# Mutating an antibody Fv against a VapC family toxin

The target is a VapC family toxin from Nevskiaceae, part of a type II toxin-antitoxin system. The site combines helical surface with neighboring loops and a bit of strand, and mixes arginines with hydrophobic side chains.

Target sequence: MAVAVVDCSAFIACTLPDERPPPALPQALARVDFVVPALWPTEVANALWVALRKGRADDITLEVARRSLRSRTIEIEPSSIDRSLGDTLALAQRHQLTVYDASYLELALRRRIPLATLDEALAAAAAKVGVARL

Starting Fv: VH: QVQLQQSAAELARPGASVKMSCKASGYTFTNYTMHWVKQRPGQGLEWIGYIWAGFDLTEYNQNFKDKTTLTADKSSSTAYMQLNSLTSEDSAVYYCARLDDDNNLVYWGQGTLVTVSA VL: DIVLTQSPASLAVSLGQRATISCRASESLLILSKYRLNWFQQTPGQPPKLLIYGVSNLQSGVPARFSGSGSGTDFSLNIHPMEEDDTAMYFCQQTSFRPYTFGGGTKLEIK

The predicted pose of the binder on its target:
């Protein structure tokens, strides 16, 4: 199975019923296992909770999300102070990203795998450093 | 053994299009990007872009975005490059090349010569 | 786009002597604590052949008389001792940032 870095925005856009992701994105995500930074599970949980509170999702949506996550391998990359204050921070500074977004970029660049994101600033930075956008 | 076999030289008129091929063997075609590089006589090397057939992804150097189209056929392990609206500036040797596992262009085809003449 | 400026454009070196080719980038090539600056050799009628990758790493099968150095924006390829088979065009390349770019080339000859 091919692997890709999938950020929270891309996953949520393919999960929430009121989202309209690019037509190819749900198919692309179905064909990959995920590699994600350590913060990713918390980001996803928070995004789903916010959607529930705002009425954008219900228990059926949450069950679909949990089933989707169980159906694939998700590799969670451990955090590292040296990496965070080194290469990740350097990418954030050079490309004017949040450190959270730069962690997705650093991971995709280091692992030499594509990045799925709906954040255009992150996608532009990925293009500049040679990370393919899924 | 990684091998990239390119199609034969092309002779074309201005305004026409040509499509060349790069047949890959010795590895899993869909697992690697296929890059294309232009070389005009007396003008070094220019990176055109790549196709990653496994993800259906293409990316182009902006200088070539309106000039070139990169495609691939997974069943035949063949990458293609089409050049449109040919001019004398397009007369060059075109190489396909694959990255090694360290992300360096190590495996090269033999090149396809394109000659555009009136 | 990152411009790579090679110098000299042409160089003639006696057998056994040292040839030095420089490559200057228009901005730093640092990415993930590395510089992705490569050197290629090309003889007439042949595709480019990778010699050095990541500034100073010798590609498999390349003689130890080839070496590379540099950091930031300034890089060099060194050939010592110069041999007849080293007559070729030499190109630097960066792959730190897109678009990937090449230097203009240096023609190296015996004499």
């Amino acid at each position: 199975m091919a692997v890709a870095v999938v950020d929270c925005s891309a996953f949520i856009a393919c999960t929430l019923p009121d989202e309209r992701p690019p037509p190819a994105l749900p198919q692309a995500l179905a064909r990959v296992d995920f590699v994600v930074p350590a913060l990713w599970p918390t980001e996803v949980a928070n995004a789903l909770w916010v959607a529930l509170r705002k009425g954008r999702a219900d228990d059926i949506t949450l069950e679909v999300a949990r089933r989707s996550l169980r159906s694939r391998t998700i590799e969670i990359e451990p955090s590292s102070i040296d990496r965070s204050l080194g290469d990740t921070l350097a990418l954030a500074q050079r490309h004017q990203l949040t450190v959270y977004d730069a962690s997705y970029l650093e991971l995709a660049l280091r692992r030499r795998i594509p990045l799925a994101t709906l954040d255009e600033a992150l996608a532009a930075a990925a293009a500049k450093v040679g990370v393919a956008r899924l | 053994q990684v091998q990239l076999q390119q199609s034969a030289a092309e002779l074309a008129r201005p305004g026409a299009s040509v499509k060349m091929s790069c047949k890959a063997s010795g590895y899993t075609f869909t697992n690697y990007t296929m890059h294309w590089v232009k070389q005009r006589p007396g003008q070094g090397l220019e990176w055109i872009g790549y196709i990653w057939a496994g993800f259906d992804l293409t990316e182009y150097n902006q200088n070539f975005k309106d000039k070139t189209t990169l495609t691939a056929d997974k069943s035949s392990s063949t990458a293609y490059m089409q050049l449109n609206s040919l001019t004398s500036e397009d007369s060059a040797v075109y190489y396909c090349a694959r990255l090694d596992d360290d992300n360096n262009l190590v495996y090269w085809g033999q090149g396809t010569l394109v000659t555009v003449s009136a | 786009d990152i411009v790579l400026t090679q110098s000299p454009a042409s160089l003639a070196v006696s057998l056994g002597q040292r040839a030095t080719i420089s490559c200057r980038a228009s901005e730093s090539l640092l990415i993930l604590s590395k510089y992705r600056l490569n050197w290629f050799q090309q003889t007439p009628g042949q595709p480019p052949k990778l010699l050095i990758y990541g500034v100073s790493n010798l590609q498999s099968g390349v003689p130890a008389r080839f070496s590379g150095s540099g950091s930031g924006t300034d890089f060099s390829l060194n050939i010592h001792p110069m041999e007849e088979d080293d007559t070729a065009m030499y190109f630097c390349q960066q792959t730190s940032f897109r678009p990937y770019t090449f230097g203009g080339g240096t023609k190296l000859e015996i004499k």

Every structure and binding effect here is a computer prediction, not a measurement. Binder residues are labeled VH or VL and numbered sequentially along each chain, while unlabeled residues belong to the target. Each trial builds on the best design so far, called the working design.

## Trial 1: VH F55Y

VH Phe55, in CDR-H2, rests against Ala2, Val32, Pro114 and Leu134. With F55Y installed, the Fv is predicted to be a better binder, so the mutation stays.

The tyrosine still packs on Ala2 and Pro114, and it hydrogen-bonds to the backbone of Val3. That polar anchor probably outweighs the reduced contact with Val32 and Leu134.

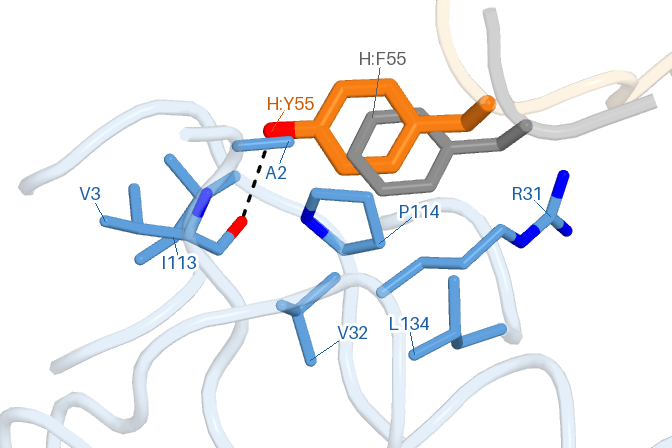
VH F55Y beside Ala2, Val3 and Pro114, with the old side chain gray, the new one orange and target residues blue. Throughout, dashed lines are the polar contacts of just the one model drawn; a bond that most other predictions lack is treated as absent in the text.

## Trial 2: VL L30Y

VL Leu30, in CDR-L1, only grazes Arg94. Given L30Y, predicted binding drops, and the leucine is kept.

The tyrosine makes the same marginal contact, so the interface offers no clear explanation.

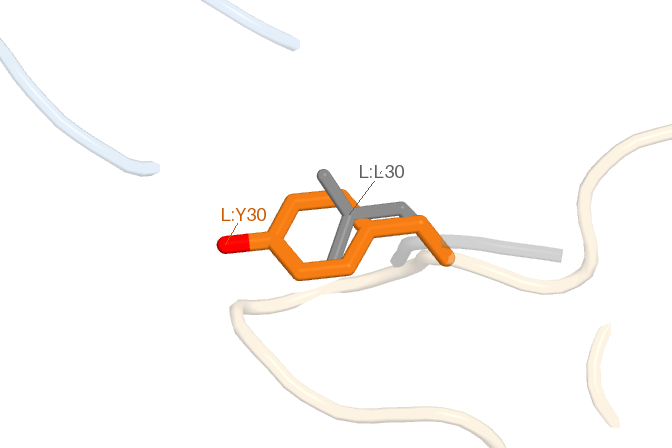
VL L30Y, with no target residue close enough to draw.

## Trial 3: VL L30D and VL S33K

This trial changes VL Leu30 along with VL Ser33, which hydrogen-bonds to Asp87 through both backbone and side chain. Predicted affinity shows a steep decline from the working design, and neither mutation is kept.

The model cannot place this variant reliably. Lysine beside Asp87 looks attractive on charge alone, but it may be too long to replace a close serine hydrogen bond. The aspartate could equally be responsible.

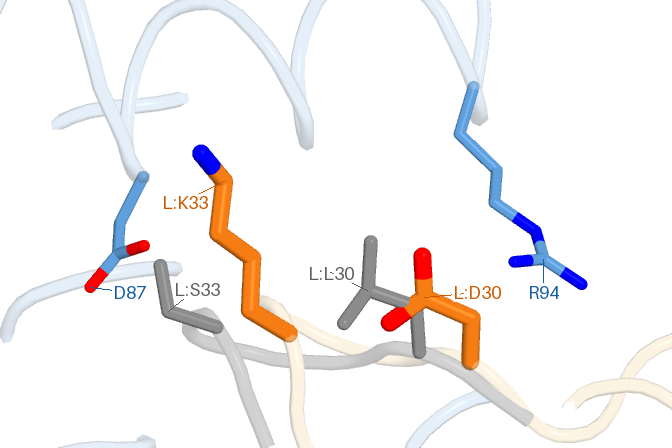
VL L30D and S33K, shown with Asp87 and Arg94.

## Trial 4: VH E59Y and VL L32Q

VH Glu59 brushes Ala127, while VL Leu32 nestles among Asp87, Leu91, Leu109 and Arg110. Introducing E59Y and L32Q sharply decreases predicted affinity, so both are discarded.

No dependable binding pose emerges. A polar amide would plausibly sit poorly against the target's leucines, though the VH mutation may contribute too.

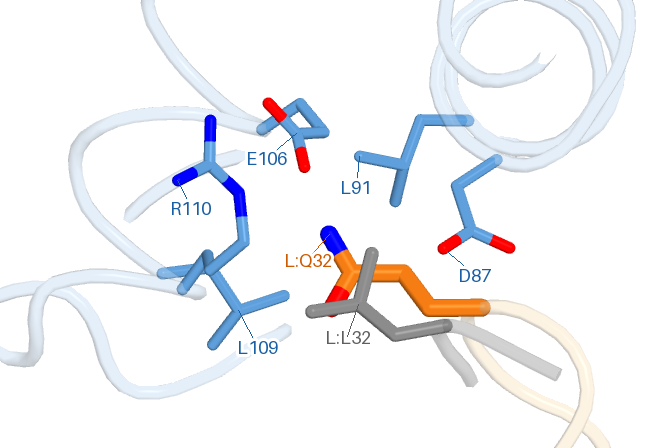
VL L32Q, laid onto the earlier design's pose, among Asp87, Leu91, Leu109 and Arg110.

## Trial 5: VH D56W and VH L57D

VH Asp56 forms a salt bridge with Arg31, and VH Leu57 lies against Pro114, Arg133 and Leu134. With D56W and L57D, the Fv should bind far less avidly than the working design, which stands.

The variant's placement is uncertain. The pair removes the charge partner of Arg31 and puts a carboxylate where a nonpolar side chain packed, and either could be costly.

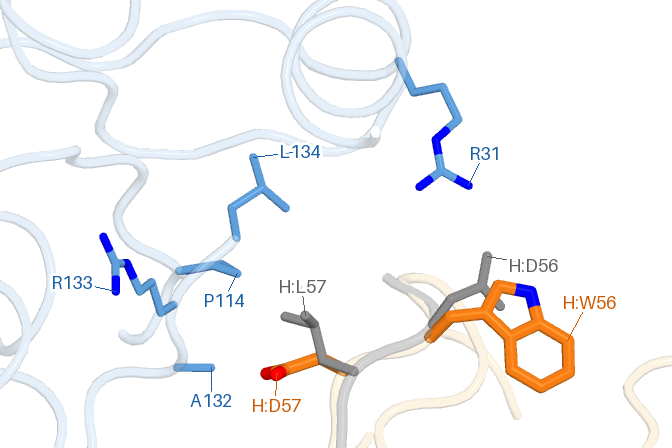
VH D56W and L57D, laid onto the earlier design's pose, near Arg31, Pro114, Arg133 and Leu134.

## Trial 6: VL F97Y and VL Y100Q

In CDR-L3, VL Phe97 leans on Arg94, Lys128 and Val129, while VL Tyr100 has no consistent target contact. With F97Y and Y100Q installed, the model predicts a superior binder, and both carry forward.

VL Tyr97 packs against Arg94 and Val129 and adds a hydrogen bond to Arg94, although VL Arg98 loses one to the Gly130 backbone. VL Gln100 also makes no lasting contact. The new hydroxyl is a tempting explanation, but an indirect effect of the glutamine remains possible.

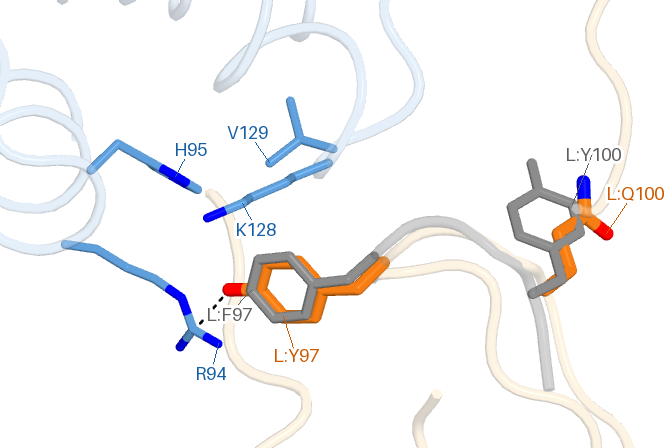
VL F97Y and Y100Q, shown with Arg94, His95, Lys128 and Val129.

## Trial 7: VH D101S and VL Y97D

VH Asp101, in CDR-H3, hydrogen-bonds through its backbone to Arg112, and VL Tyr97 engages Arg94 and Val129. Given D101S and Y97D, computed binding falls steeply, so neither is adopted.

VH Ser101 keeps the backbone bond. VL Asp97 forms salt bridges with Arg94 and Lys128, and the VL Leu30 backbone gains a hydrogen bond to Arg94. However, VL Glu27 loses its own bridge to Arg94, and VL Leu32 slips off Leu91. The new charge pairs may come at the expense of CDR-L1's fit, though removing the VH charge could also matter.

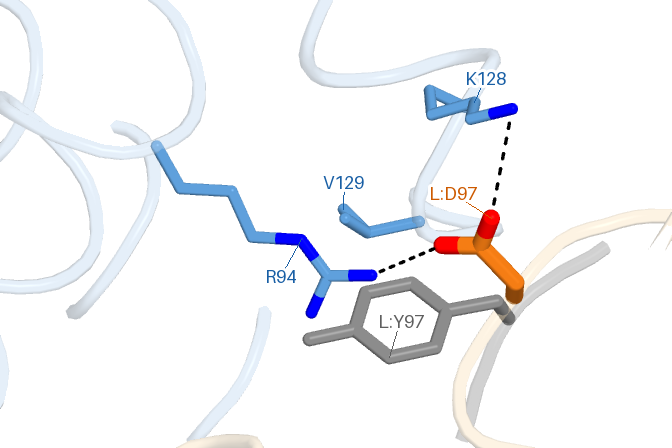
VL Y97D next to Arg94, Lys128 and Val129.

## Trial 8: VH E59V and VL L32Y

VH Glu59 sits at the fringe by Ala127, and VL Leu32 occupies the patch around Leu91 and Leu109. With E59V and L32Y, predicted affinity lands far below the working design, and the pair is dropped.

The model finds no convincing pose. Tyrosine may be too bulky for the leucine's space, but as in trial 4, VH Glu59 changes too, so the cause is ambiguous.

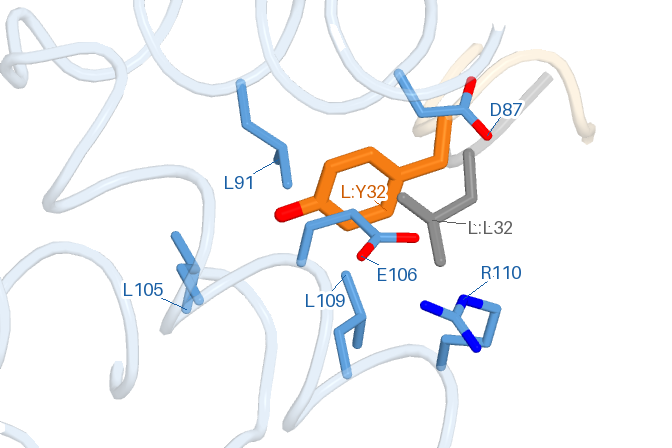
VL L32Y, laid onto the earlier design's pose, near Asp87, Leu91, Leu109 and Arg110.

## Trial 9: VH Y50K and VL L32M

VH Tyr50 lightly contacts Ala132, and VL Leu32 packs on the helical patch described above. Introducing Y50K and L32M greatly reduces modelled affinity, so the working design is unchanged.

VH Lys50 just reaches Gly130. VL Met32 keeps Asp87, Leu109 and Arg110 but trades Leu91 for Glu106. Leucine's branched shape may matter here, or the added lysine may be unwelcome near such a basic surface.

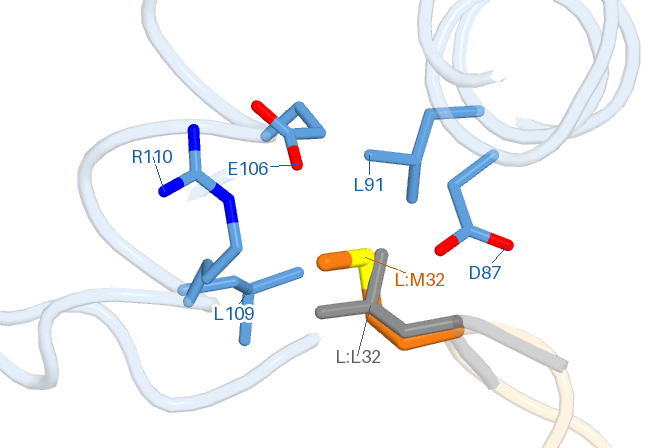
VL L32M among Asp87, Leu91, Glu106, Leu109 and Arg110.

## Trial 10: VH L99I

VH Leu99, in CDR-H3, has no persistent contact with the target. With L99I, the Fv should bind more avidly than the working design, so the mutation is kept.

The isoleucine makes no steady contact either, but VH Asp102 gains a salt bridge with Arg112. The effect looks indirect, perhaps because a beta-branched side chain shifts the loop's preferred shape.

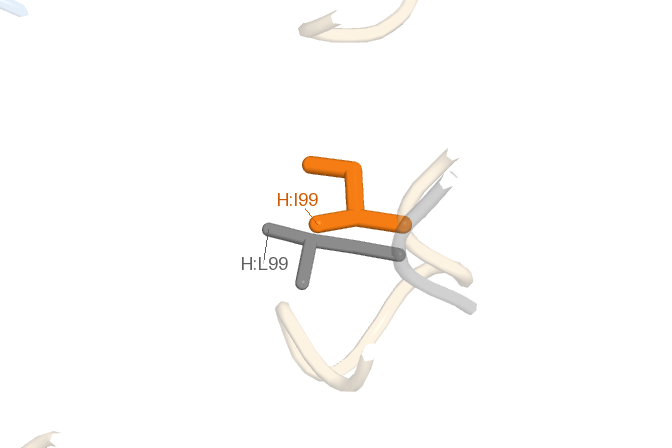
VH L99I, with no target residue within drawing range.

## Trial 11: VH D102T

VH Asp102 now pairs with Arg112. With D102T installed, the Fv is predicted to be a roughly equivalent binder, and the aspartate stays.

The threonine only skims Arg112, and VH Tyr55 loses a contact with Leu134 present in the current working design. The salt bridge seems dispensable, so it probably does not explain the gain in trial 10.

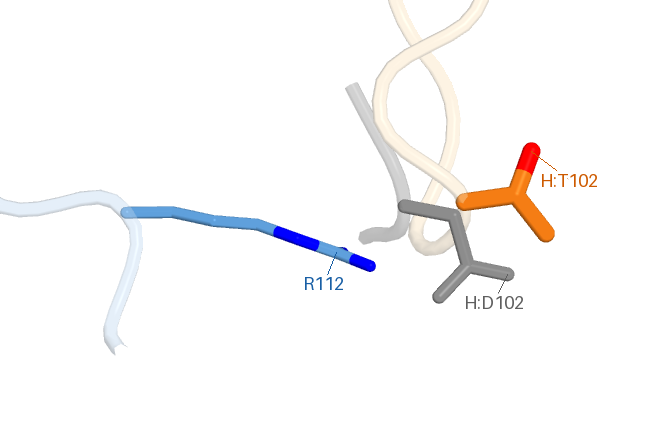
VH D102T beside Arg112.

## Trial 12: VH Y55T

VH Tyr55 packs on Ala2, Pro114 and Leu134 and hydrogen-bonds to the Val3 backbone. Given Y55T, predicted binding plunges, and the tyrosine is retained.

The threonine holds no stable contact. VH Trp52 and VH Leu57 also leave Pro114, and VH Asp56 loses Arg31. A hydroxyl alone is apparently not enough: the ring likely provides the reach and packing that seat CDR-H2.

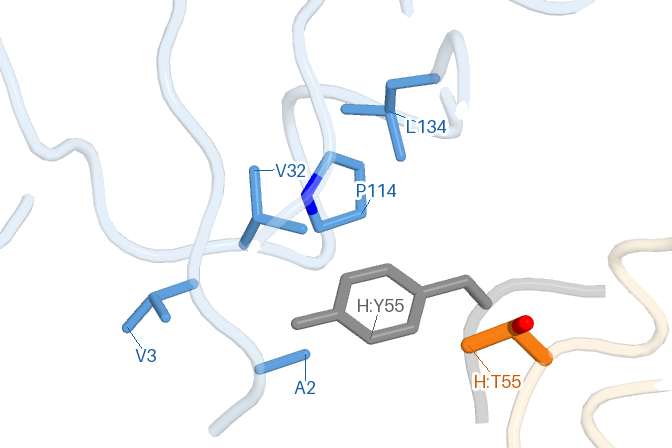
VH Y55T, shown with Ala2, Val3, Pro114 and Leu134.

## Trial 13: VH N103G and VL R98H

VH Asn103 lies against Arg112. VL Arg98 packs on Gly130 and shares a backbone-to-backbone hydrogen bond with Lys128. With N103G and R98H, predicted affinity improves on the working design, and both carry forward.

VL His98 preserves those contacts, VH Gly103 hardly meets Arg112, and VH Asp102 loses its salt bridge. No new contact explains the gain. Less positive charge near a basic target could help, as could a more flexible CDR-H3.

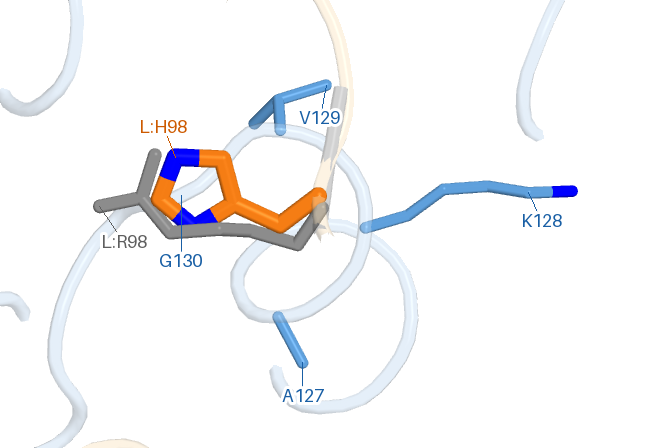
VL R98H alongside Ala127, Lys128, Val129 and Gly130.

## Trial 14: VL Y97E

VL Tyr97 hydrogen-bonds to Arg94 and packs against it and Val129. Introducing Y97E leaves predicted affinity about unchanged, so the tyrosine stays.

The glutamate forms a salt bridge with Arg94 and rests on Lys128, plausibly compensating for the lost ring. Negative charge is therefore tolerated here, and trial 7's loss may instead reflect aspartate's shorter reach or the accompanying VH mutation.

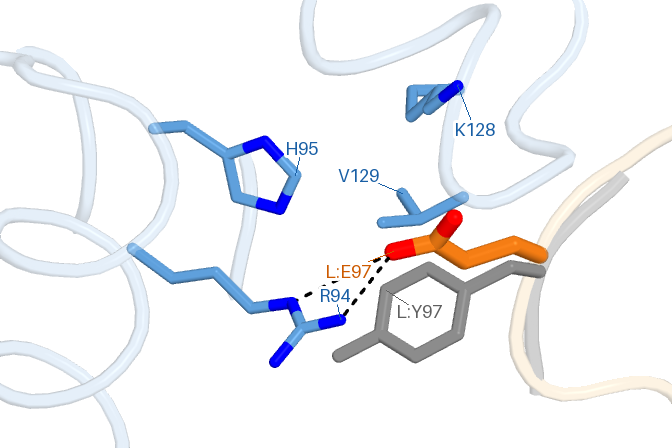
VL Y97E near Arg94, Lys128 and Val129.

## What this target wants from a binder

The best design comes from trial 13 and carries VH F55Y, L99I and N103G with VL F97Y, R98H and Y100Q. It has a confidently modelled interface and is predicted to bind far better than the start.

Final Fv: VH: QVQLQQSAAELARPGASVKMSCKASGYTFTNYTMHWVKQRPGQGLEWIGYIWAGYDLTEYNQNFKDKTTLTADKSSSTAYMQLNSLTSEDSAVYYCARIDDDGNLVYWGQGTLVTVSA VL: DIVLTQSPASLAVSLGQRATISCRASESLLILSKYRLNWFQQTPGQPPKLLIYGVSNLQSGVPARFSGSGSGTDFSLNIHPMEEDDTAMYFCQQTSYHPQTFGGGTKLEIK

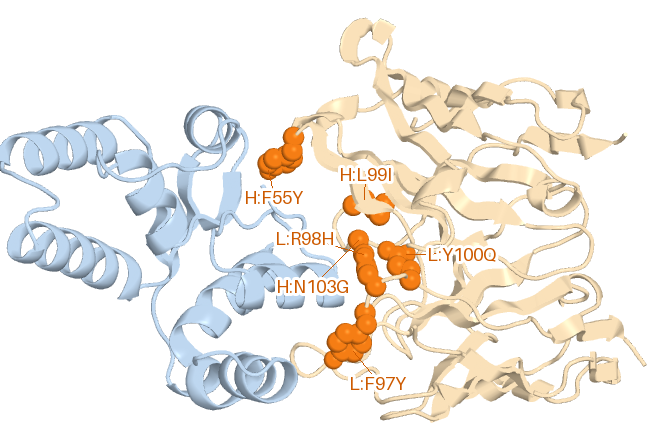
The final complex, with the target pale blue, the binder pale orange and side chains that differ from the start as orange spheres.

On the VH side, the predictions favor tyrosine at VH 55, packing on Ala2 and Pro114 while bonding to the Val3 backbone. Around it, VH Trp52 and VH Leu57 cover Pro114, and VH Asp56 pairs with Arg31. In CDR-H3, isoleucine is preferred over leucine at VH 99, and the VH Asp101 backbone holds Arg112.

On the VL side, they favor keeping VL Leu32 against Leu91 and Leu109, with VL Ile31 alongside and VL Ser33 bonding to Asp87. Arg94 is met by VL Glu27 and by either tyrosine or glutamate at VL 97. VL 98 binds Lys128 through its backbone and does not need arginine.

The predictions argue against shrinking VH Tyr55 to threonine or putting tyrosine at VL 30. They also suggest caution with VL Leu32, VL Ser33, VH Asp56 and VH Leu57, though those were only changed in double mutants. Finally, avoid chasing salt bridges for their own sake: even on this basic surface, adding or removing one does not reliably track predicted affinity.